User: A tyrosine on one strand of a bacterial BrnT family toxin stands out in the site my nanobody faces.

Target: MTVKKLIWDGWNIEHIARHNVTKDEVEELCTYQPIVEKGYGGRIRLIGPTNSGRMLGIVLAPKSDKIYYVVTARPASRKERKAYEQKNTKI

Starting nanobody: QVQLQESGGGLVQAGGSLRLSCAASGSDVDIPEAGWYRQAPGKEREFVAGIDYPLSAAYADSVKGRFTISRDNAKNTVYLQMNSLKPEDTAVYYCAVNPDDVDDDSDDDHTWFDYWGQGTQVTVSS

Predicted complex (target, then binder):
Amino acid sequence: MTVKKLIWDGWNIEHIARHNVTKDEVEELCTYQPIVEKGYGGRIRLIGPTNSGRMLGIVLAPKSDKIYYVVTARPASRKERKAYEQKNTKI
Amino acid sequence: QVQLQESGGGLVQAGGSLRLSCAASGSDVDIPEAGWYRQAPGKEREFVAGIDYPLSAAYADSVKGRFTISRDNAKNTVYLQMNSLKPEDTAVYYCAVNPDDVDDDSDDDHTWFDYWGQGTQVTVSS
């Protein structure tokens, strides 16, 4: 799975800033091979670390082929971290 | 903690309409994602409709064109307008949400949504 482009606006940048998450951190996460959980309507959840090792959970809504709107981003919950650890310990 | 209360279910004739409401309460609840699921007796729970910010909606094929999901952020309420109801729409309907600032110990590993209502019965008679 590949994310080609993330769509940003003033609303979603301010929204994730409430969790001390920046646009740049979200963009970084997409380069570190996060785990992907699929949801309804083509939505996906990405879970993984940033450059600093900060673990995030990100929800993306599809806009077009490989182009997504950032719905929310926050530090990963305990449930999300468990999912990441389980997938990355499987061979 | 987010608490959800569905309302608006009931008995309706085929071809009729109902509007379900789901009121969210609890801490300062910003709800970036919400959806409706349903479960008929003896069947698995199935996705009906979902909505996220900024109001992008998705629907199961079986309800597309008949059902409309919407939200009123000022009231922290999600709606499902159900038109042209059919007997096969008979089910318990559940509201589900993911709040923006969830920091809880939910151990439900098998769902996209973390919080669920108690359900409201919709019965469509022929």
């Amino acid at each position: 799975m590949t994310v080609k482009k993330l769509i940003w606006d003033g609303w979603n940048i301010e929204h994730i800033a409430r969790h001390n998450v920046t646009k740049d951190e979200v963009e970084e996460l997409c380069t570190y091979q996060p785990i992907v959980e699929k949801g309804y309507g083509g939505r996906i959840r990405l879970i993984g670390p940033t450059n600093s090792g900060r673990m995030l959970g990100i929800v993306l809504a599809p806009k077009s082929d490989k182009i997504y709107y950032v719905v929310t981003a926050r530090p990963a919950s305990r449930k999300e971290r468990k999912a990441y650890e389980q997938k990355n310990t499987k061979i | 903690q987010v608490q959800l209360q569905e309302s608006g279910g009931g008995l309706v004739q085929a071809g009729g309409s109902l509007r379900l409401s789901c009121a969210a309460s609890g801490s300062d609840v910003d709800i970036p994602e919400a959806g409706w699921y349903r479960q008929a007796p003896g069947k698995e729970r199935e996705f009906v409709a979902g909505i996220d910010y900024p109001l992008s909606a998705a629907y199961a094929d079986s309800v597309k064109g008949r059902f409309t999901i919407s939200r009123d952020n000022a009231k922290n309420t999600v709606y499902l307008q159900m038109n042209s109801l059919k007997p096969e729409d008979t089910a318990v309907y559940y509201c589900a949400v993911n709040p923006d600032d969830v920091d809880d110990d939910s151990d439900d590993d098998h769902t996209w949504f973390d919080y669920w209502g108690q359900g409201t019965q919709v019965t469509v008679s022929s």

What surrounds that tyrosine?

Model: Target Tyr40 meets binder Phe47, Ala58, Trp112 and Phe113, numbering sequentially along each chain rather than by an antibody scheme. Every structure and outcome here is computed, not measured.

User: Each trial mutates the binder from the baseline, the best design so far. Glu33 in CDR1 rests on target Val59, and Asn98 in CDR3 grazes Arg45. Does binding get worse or better with p.Glu33Leu and p.Asn98Ile?

Model: Better, by prediction, and this becomes the baseline. Leu33 meets target Tyr40, Ile98 takes over Val59, and the binder's backbone gains hydrogen bonds to Tyr40 and Arg74. Nonpolar side chains probably suit this patch, though neither mutation is tested alone.

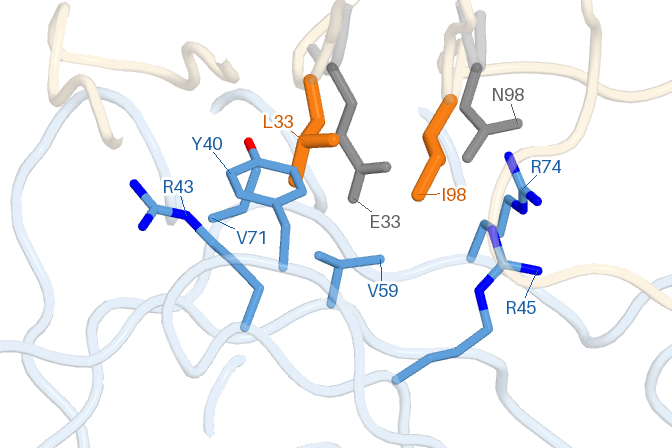
Mutations p.Glu33Leu and p.Asn98Ile, old side chains gray and new ones orange, with target Tyr40, Arg45 and Val59 in blue. These views use one predicted model apiece and draw its polar contacts as dashes; the text follows the consensus of the predictions, so the two can differ.

User: Asp30 forms a salt bridge with target Arg18, Pro99's backbone bonds to Arg74, and Asp108 brushes Lys79. Are p.Asp30Gly, p.Pro99Met and p.Asp108Leu harmful or helpful?

Model: Roughly neutral in the model, so the baseline stays. Met99 keeps the backbone bond, while Gly30 and Leu108 make no lasting contact. The Arg18 bridge seems dispensable.

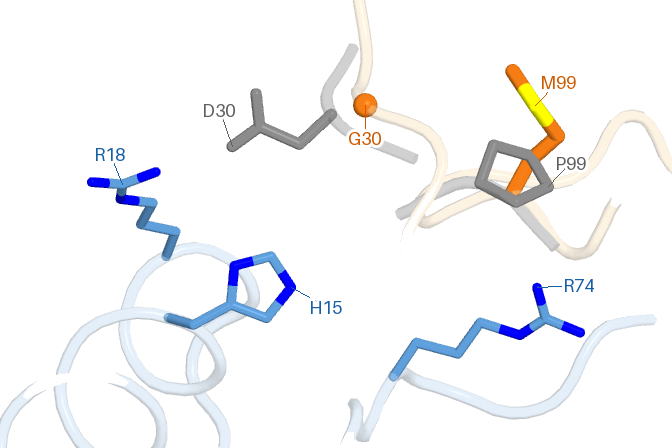
Mutations p.Pro99Met and p.Asp30Gly with target His15, Arg18 and Arg74.

User: In CDR2, Gly50 skims target Tyr40 and Ala58 lies against it. Where does a variant with p.Gly50Ser and p.Ala58Asn land?

Model: Below the baseline, as computed. No reliable pose emerges, so crowding around Tyr40 is only a guess.

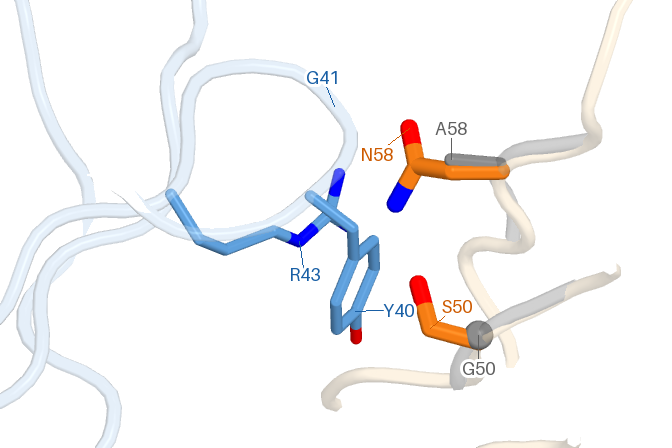
Mutations p.Ala58Asn and p.Gly50Ser, overlaid on the earlier pose, with target Tyr40 and Arg43.

User: Ala34 grazes target Tyr40, and Pro54 sits on Tyr69. Will p.Ala34Val and p.Pro54Ser let the binder engage more strongly?

Model: No, less strongly, the model predicts. Ser54 keeps target Tyr69 and hydrogen-bonds to Lys63, but Val34 finds no steady partner. The binder shifts and loses its backbone bonds to Tyr40 and Arg74, which may outweigh the gain.

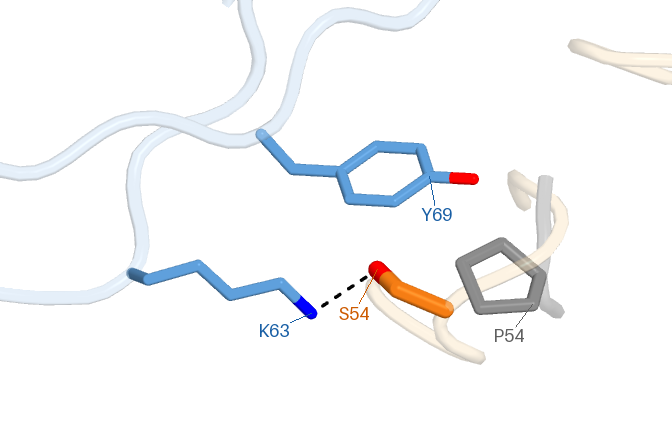
Mutation p.Pro54Ser with target Lys63 and Tyr69.

User: Asp30 pairs with target Arg18, Thr111 brushes Arg45, and His110 bonds to Glu37 while touching Arg45, Lys79, Glu80 and Ala83. Do p.Asp30Ser, p.His110Asn and p.Thr111Gly make a stronger or weaker binder?

Model: Neither: predicted binding is about on par, and the baseline stays. All the new residues make only glancing contacts, suggesting that His110's are not essential.

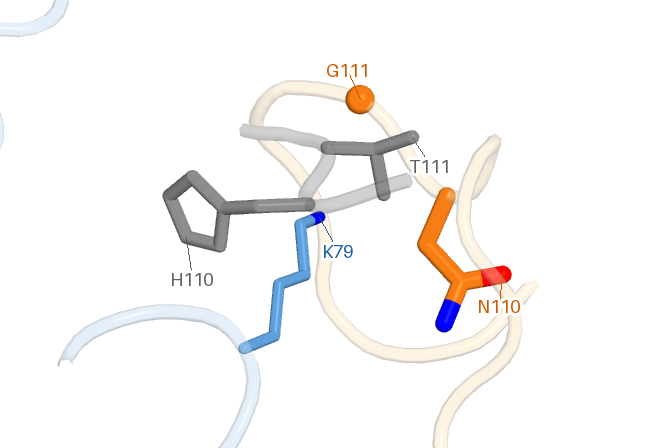
Mutations p.His110Asn and p.Thr111Gly near target Lys79, with the old binder overlaid on the new pose.

User: Gly50 skims target Tyr40, Phe113 presses against it, and Asp104 lies along Ser77 and Arg78, bonding to the latter's backbone. Is binding worse or better with p.Gly50Pro, p.Asp104Glu and p.Phe113Leu?

Model: Far worse, by prediction. There is no dependable pose to show why, though proline may distort the strand leading into CDR2.

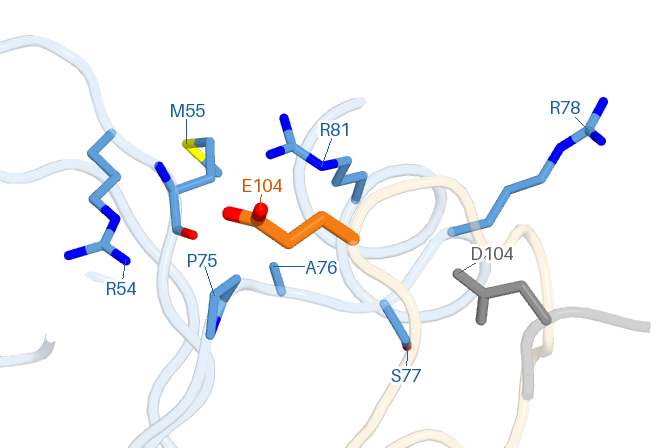
Mutation p.Asp104Glu, overlaid on the earlier pose, with target Ser77 and Arg78.

User: Asp100 hydrogen-bonds to target His15 and Thr72 and touches His19, while Phe113 meets Tyr40. Are p.Asp100Trp and p.Phe113Ile harmful or helpful?

Model: Harmful in the model, which cannot place this variant with confidence. Tryptophan may be too bulky for that polar site, but either mutation could be responsible.

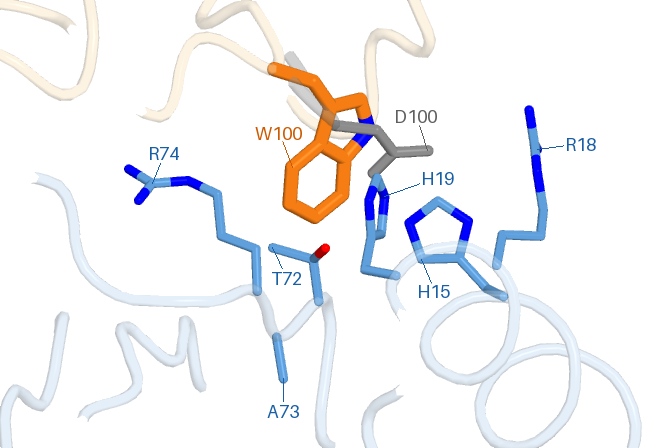
Mutation p.Asp100Trp with target His15, His19 and Thr72.

User: Asp52 forms a salt bridge with target Arg43 and touches Val71, and Val102 leans on Arg74. Where do p.Asp52Tyr and p.Val102Met put the design?

Model: Far below the baseline, as computed, with no settled pose. A large neutral ring may fit poorly where a small acid faces Arg43.

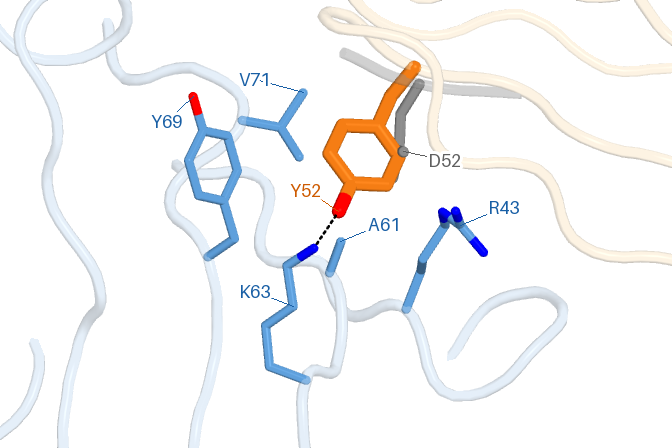
Mutation p.Asp52Tyr with target Arg43 and Val71.

User: Ser106 grazes target Lys79, and His110 sits among Glu37, Arg45 and the Lys79 helix. Will p.Ser106Asp and p.His110Lys strengthen engagement?

Model: No, weaker binding is expected. The pose is uncertain, so repulsion of the new lysine by target Arg45 and Lys79 is only a possibility.

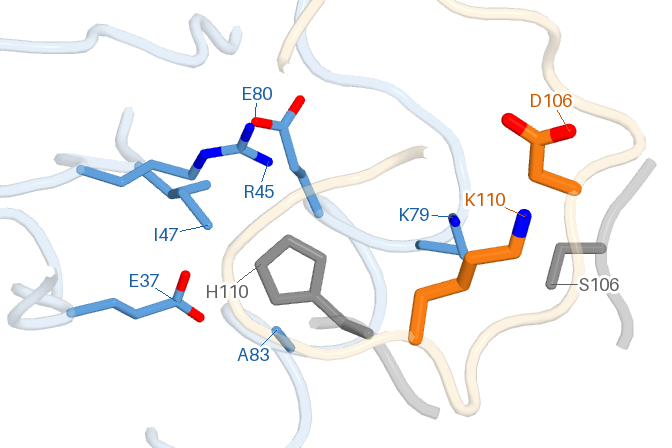
Mutations p.His110Lys and p.Ser106Asp, overlaid on the earlier pose, with target Glu37, Arg45 and Lys79.

User: Tyr53 in CDR2 rests on target Trp11, and Phe113 on Tyr40. Is the binder stronger or weaker with p.Tyr53Ala and p.Phe113Tyr?

Model: Weaker, by prediction. Both positions keep their partners, but binder His110 and Trp112 lose packing against target Arg45. Alanine probably also covers less of Trp11.

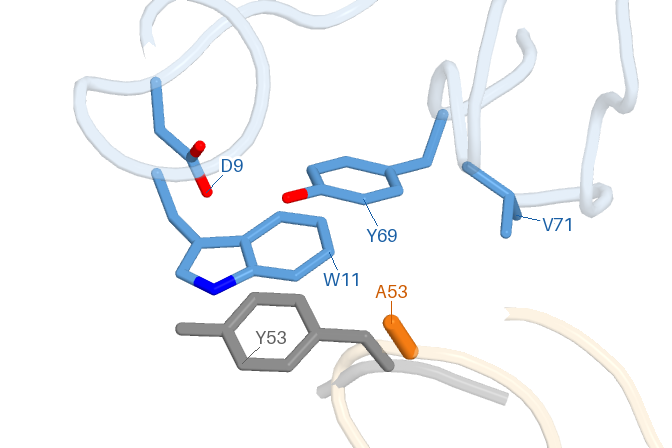
Mutation p.Tyr53Ala with target Trp11 and Tyr69.

User: Ile98 touches target Val59. So does Trp112, which also lies along Glu37 to Tyr40 and Arg43 to Arg45, hydrogen-bonding to Glu37's backbone. Does binding get worse or better with p.Ile98Asp and p.Trp112Glu?

Model: Far worse, the model predicts, and it finds no trustworthy pose. Burying acids in place of hydrophobic side chains is probably costly, even near arginines.

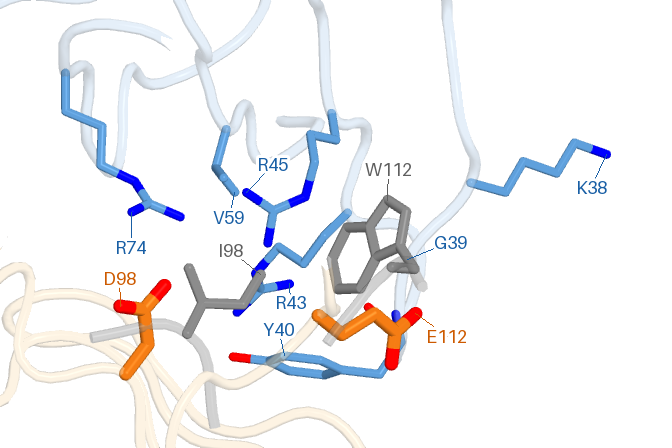
Mutations p.Trp112Glu and p.Ile98Asp with target Tyr40, Arg45 and Val59.

User: Pro32 in CDR1 contacts target Thr72, and Trp112 fills that same site. Are p.Pro32Val and p.Trp112Phe harmful or helpful?

Model: Helpful, as computed, and both join the baseline. Val32 stays on Thr72. Phe112 gives up the Glu37 bond but keeps most of the packing and its own backbone bond to target Arg45, so a smaller ring appears sufficient. The contacts don't explain the gain itself.

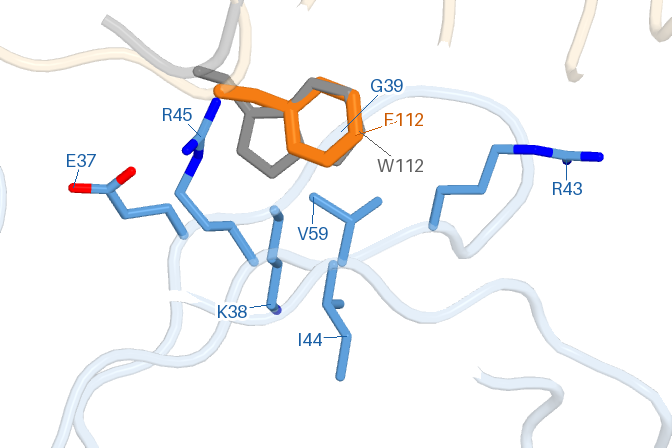
Mutation p.Trp112Phe with target Glu37, Arg43, Arg45 and Val59.

User: Tyr53 lies on target Trp11, and Pro99's backbone bonds to Arg74. Where does a variant with p.Tyr53Ile and p.Pro99Ser land?

Model: Above the baseline in the prediction, and it takes its place. Both contacts persist. Binder Ile98 adds target Arg45, and binder Asp100 regains a bond to Thr72 while losing a salt bridge to Arg18. Isoleucine may fit Trp11 well, or serine may let CDR3 settle.

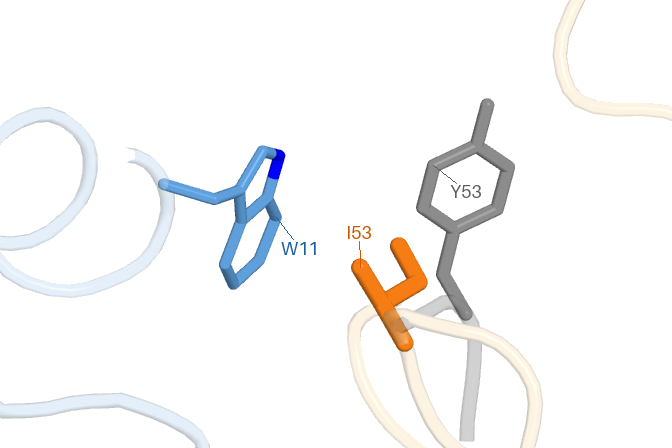
Mutation p.Tyr53Ile with target Trp11.

User: Ile53 now covers target Trp11, and Ile98 meets Arg45 and Val59. Do p.Ile53Gly and p.Ile98Asn make the binder engage more strongly?

Model: No, far less strongly, by prediction. Both replacements only graze those partners, which suggests that nonpolar bulk matters at one position or both.

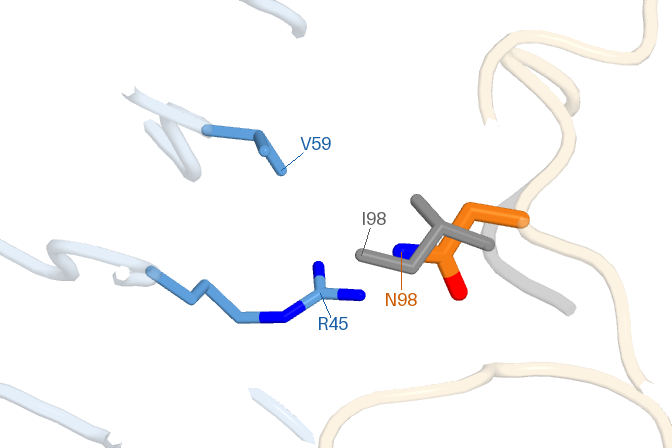
Mutation p.Ile98Asn with target Arg45 and Val59.

User: Asp100 bonds to target His15, His19 and Thr72, and Asp104 holds Ser77 and Arg78. Is the binder stronger or weaker with p.Asp100Asn and p.Asp104Ser?

Model: Weaker, as modelled. Asn100 keeps its bonds to His15 and Thr72 but not His19, and Ser104 merely brushes target Lys79. Losing the hold on Arg78, or negative charge near a basic surface, could explain it.

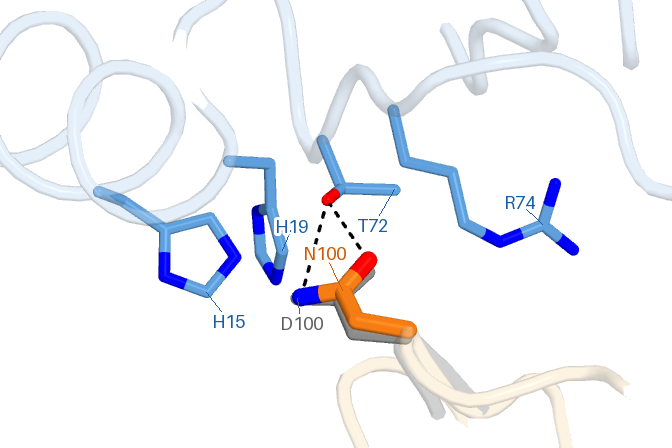
Mutation p.Asp100Asn with target His15, His19, Thr72 and Arg74.

User: Gly50 skims target Tyr40, and His110 bonds to Glu37 beside the Lys79 helix. Are p.Gly50Ile and p.His110Tyr harmful or helpful?

Model: Harmful, the model predicts. Ile50 reaches target Arg43, and Tyr110 bonds to Arg45 instead of Glu37. Binder Leu33 and Ile51 lose their contacts with Tyr40, perhaps displaced by bulk at position 50.

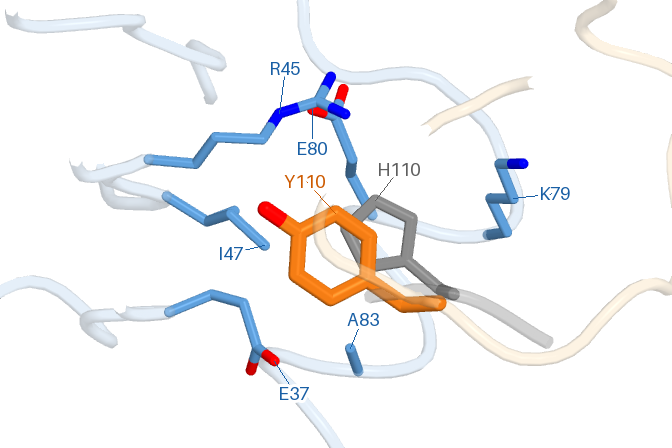
Mutation p.His110Tyr with target Glu37, Arg45 and Ile47.

User: Leu33 leans on target Tyr40, and Asp52 pairs with Arg43. Where do p.Leu33Val and p.Asp52Phe put the design?

Model: Far below the baseline, as computed, with no credible pose. A ring at position 52 is again a suspect, though the shorter valine may contribute.

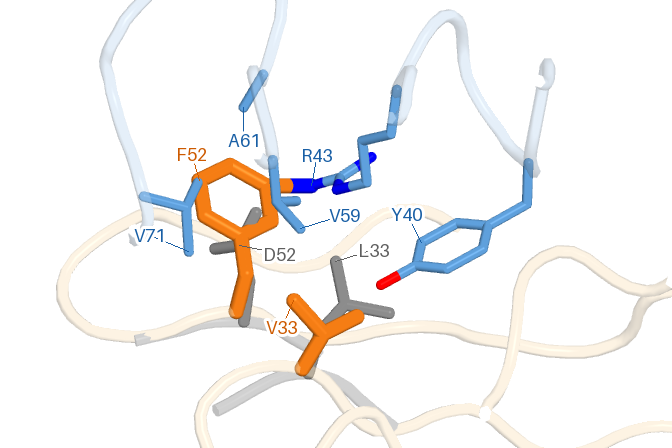
Mutations p.Asp52Phe and p.Leu33Val with target Tyr40 and Arg43.

User: Pro54 sits on target Tyr69, Asp101 grazes Arg74, and Thr111 brushes Glu37 and Arg45. Is the binder stronger or weaker with p.Pro54Leu, p.Asp101Glu and p.Thr111Gly?

Model: Stronger, by prediction, and all three are kept. Leu54 spans target Trp11 and Tyr69, while Glu101 and Gly111 make only light contact. The added packing plausibly drives the gain, even though binder Asp52 loses its salt bridge and binder Asp114 nears the like charge of target Glu80.

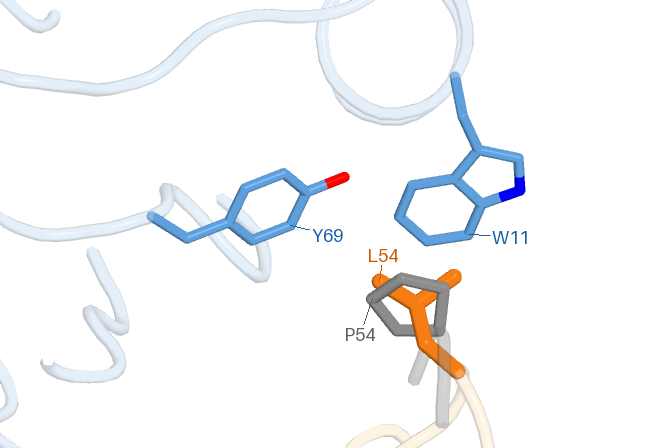
Mutation p.Pro54Leu with target Trp11 and Tyr69.

User: Which design is best overall?

Model: That one, carrying p.Pro32Val, p.Glu33Leu, p.Tyr53Ile, p.Pro54Leu, p.Asn98Ile, p.Pro99Ser, p.Asp101Glu, p.Thr111Gly and p.Trp112Phe. It is predicted to be far better than the start, with moderate confidence in its interface.

Final nanobody: QVQLQESGGGLVQAGGSLRLSCAASGSDVDIVLAGWYRQAPGKEREFVAGIDILLSAAYADSVKGRFTISRDNAKNTVYLQMNSLKPEDTAVYYCAVISDEVDDDSDDDHGFFDYWGQGTQVTVSS

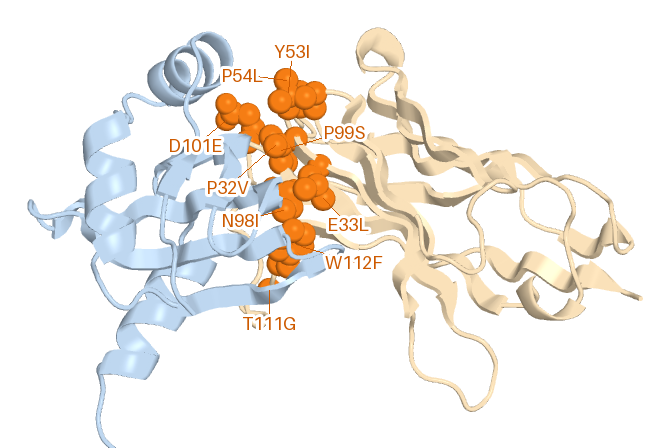
The final complex, target pale blue and binder pale orange, with side chains that differ from the start as orange spheres.

User: What does this target want from a binder?

Model: The mutations come in groups, so individual roles are inferred. The predictions favor a hydrophobic center: binder Phe112 along the target strands around Tyr40, binder Leu33, Phe47, Ala58 and Phe113 against that tyrosine, and Ile98 on target Val59 and Arg45. They also favor sizable aliphatic side chains at binder positions 53 and 54, over target Trp11 and Tyr69.

Polar contacts border this center. Binder Asp100 bonds to target His15, His19 and Thr72, binder Asp104 to Arg78, and the backbone at position 99 to Arg74, while binder Asp114 pairs with target Arg45 and Arg74. Binder position 30 looks tolerant.

On the binder, the predictions argue against replacing Gly50 or Phe113, putting rings at 52, using tiny residues at 53, choosing lysine or tyrosine at 110, removing the acids at 100 and 104, and placing polar or acidic side chains at 98 or an acid at 112.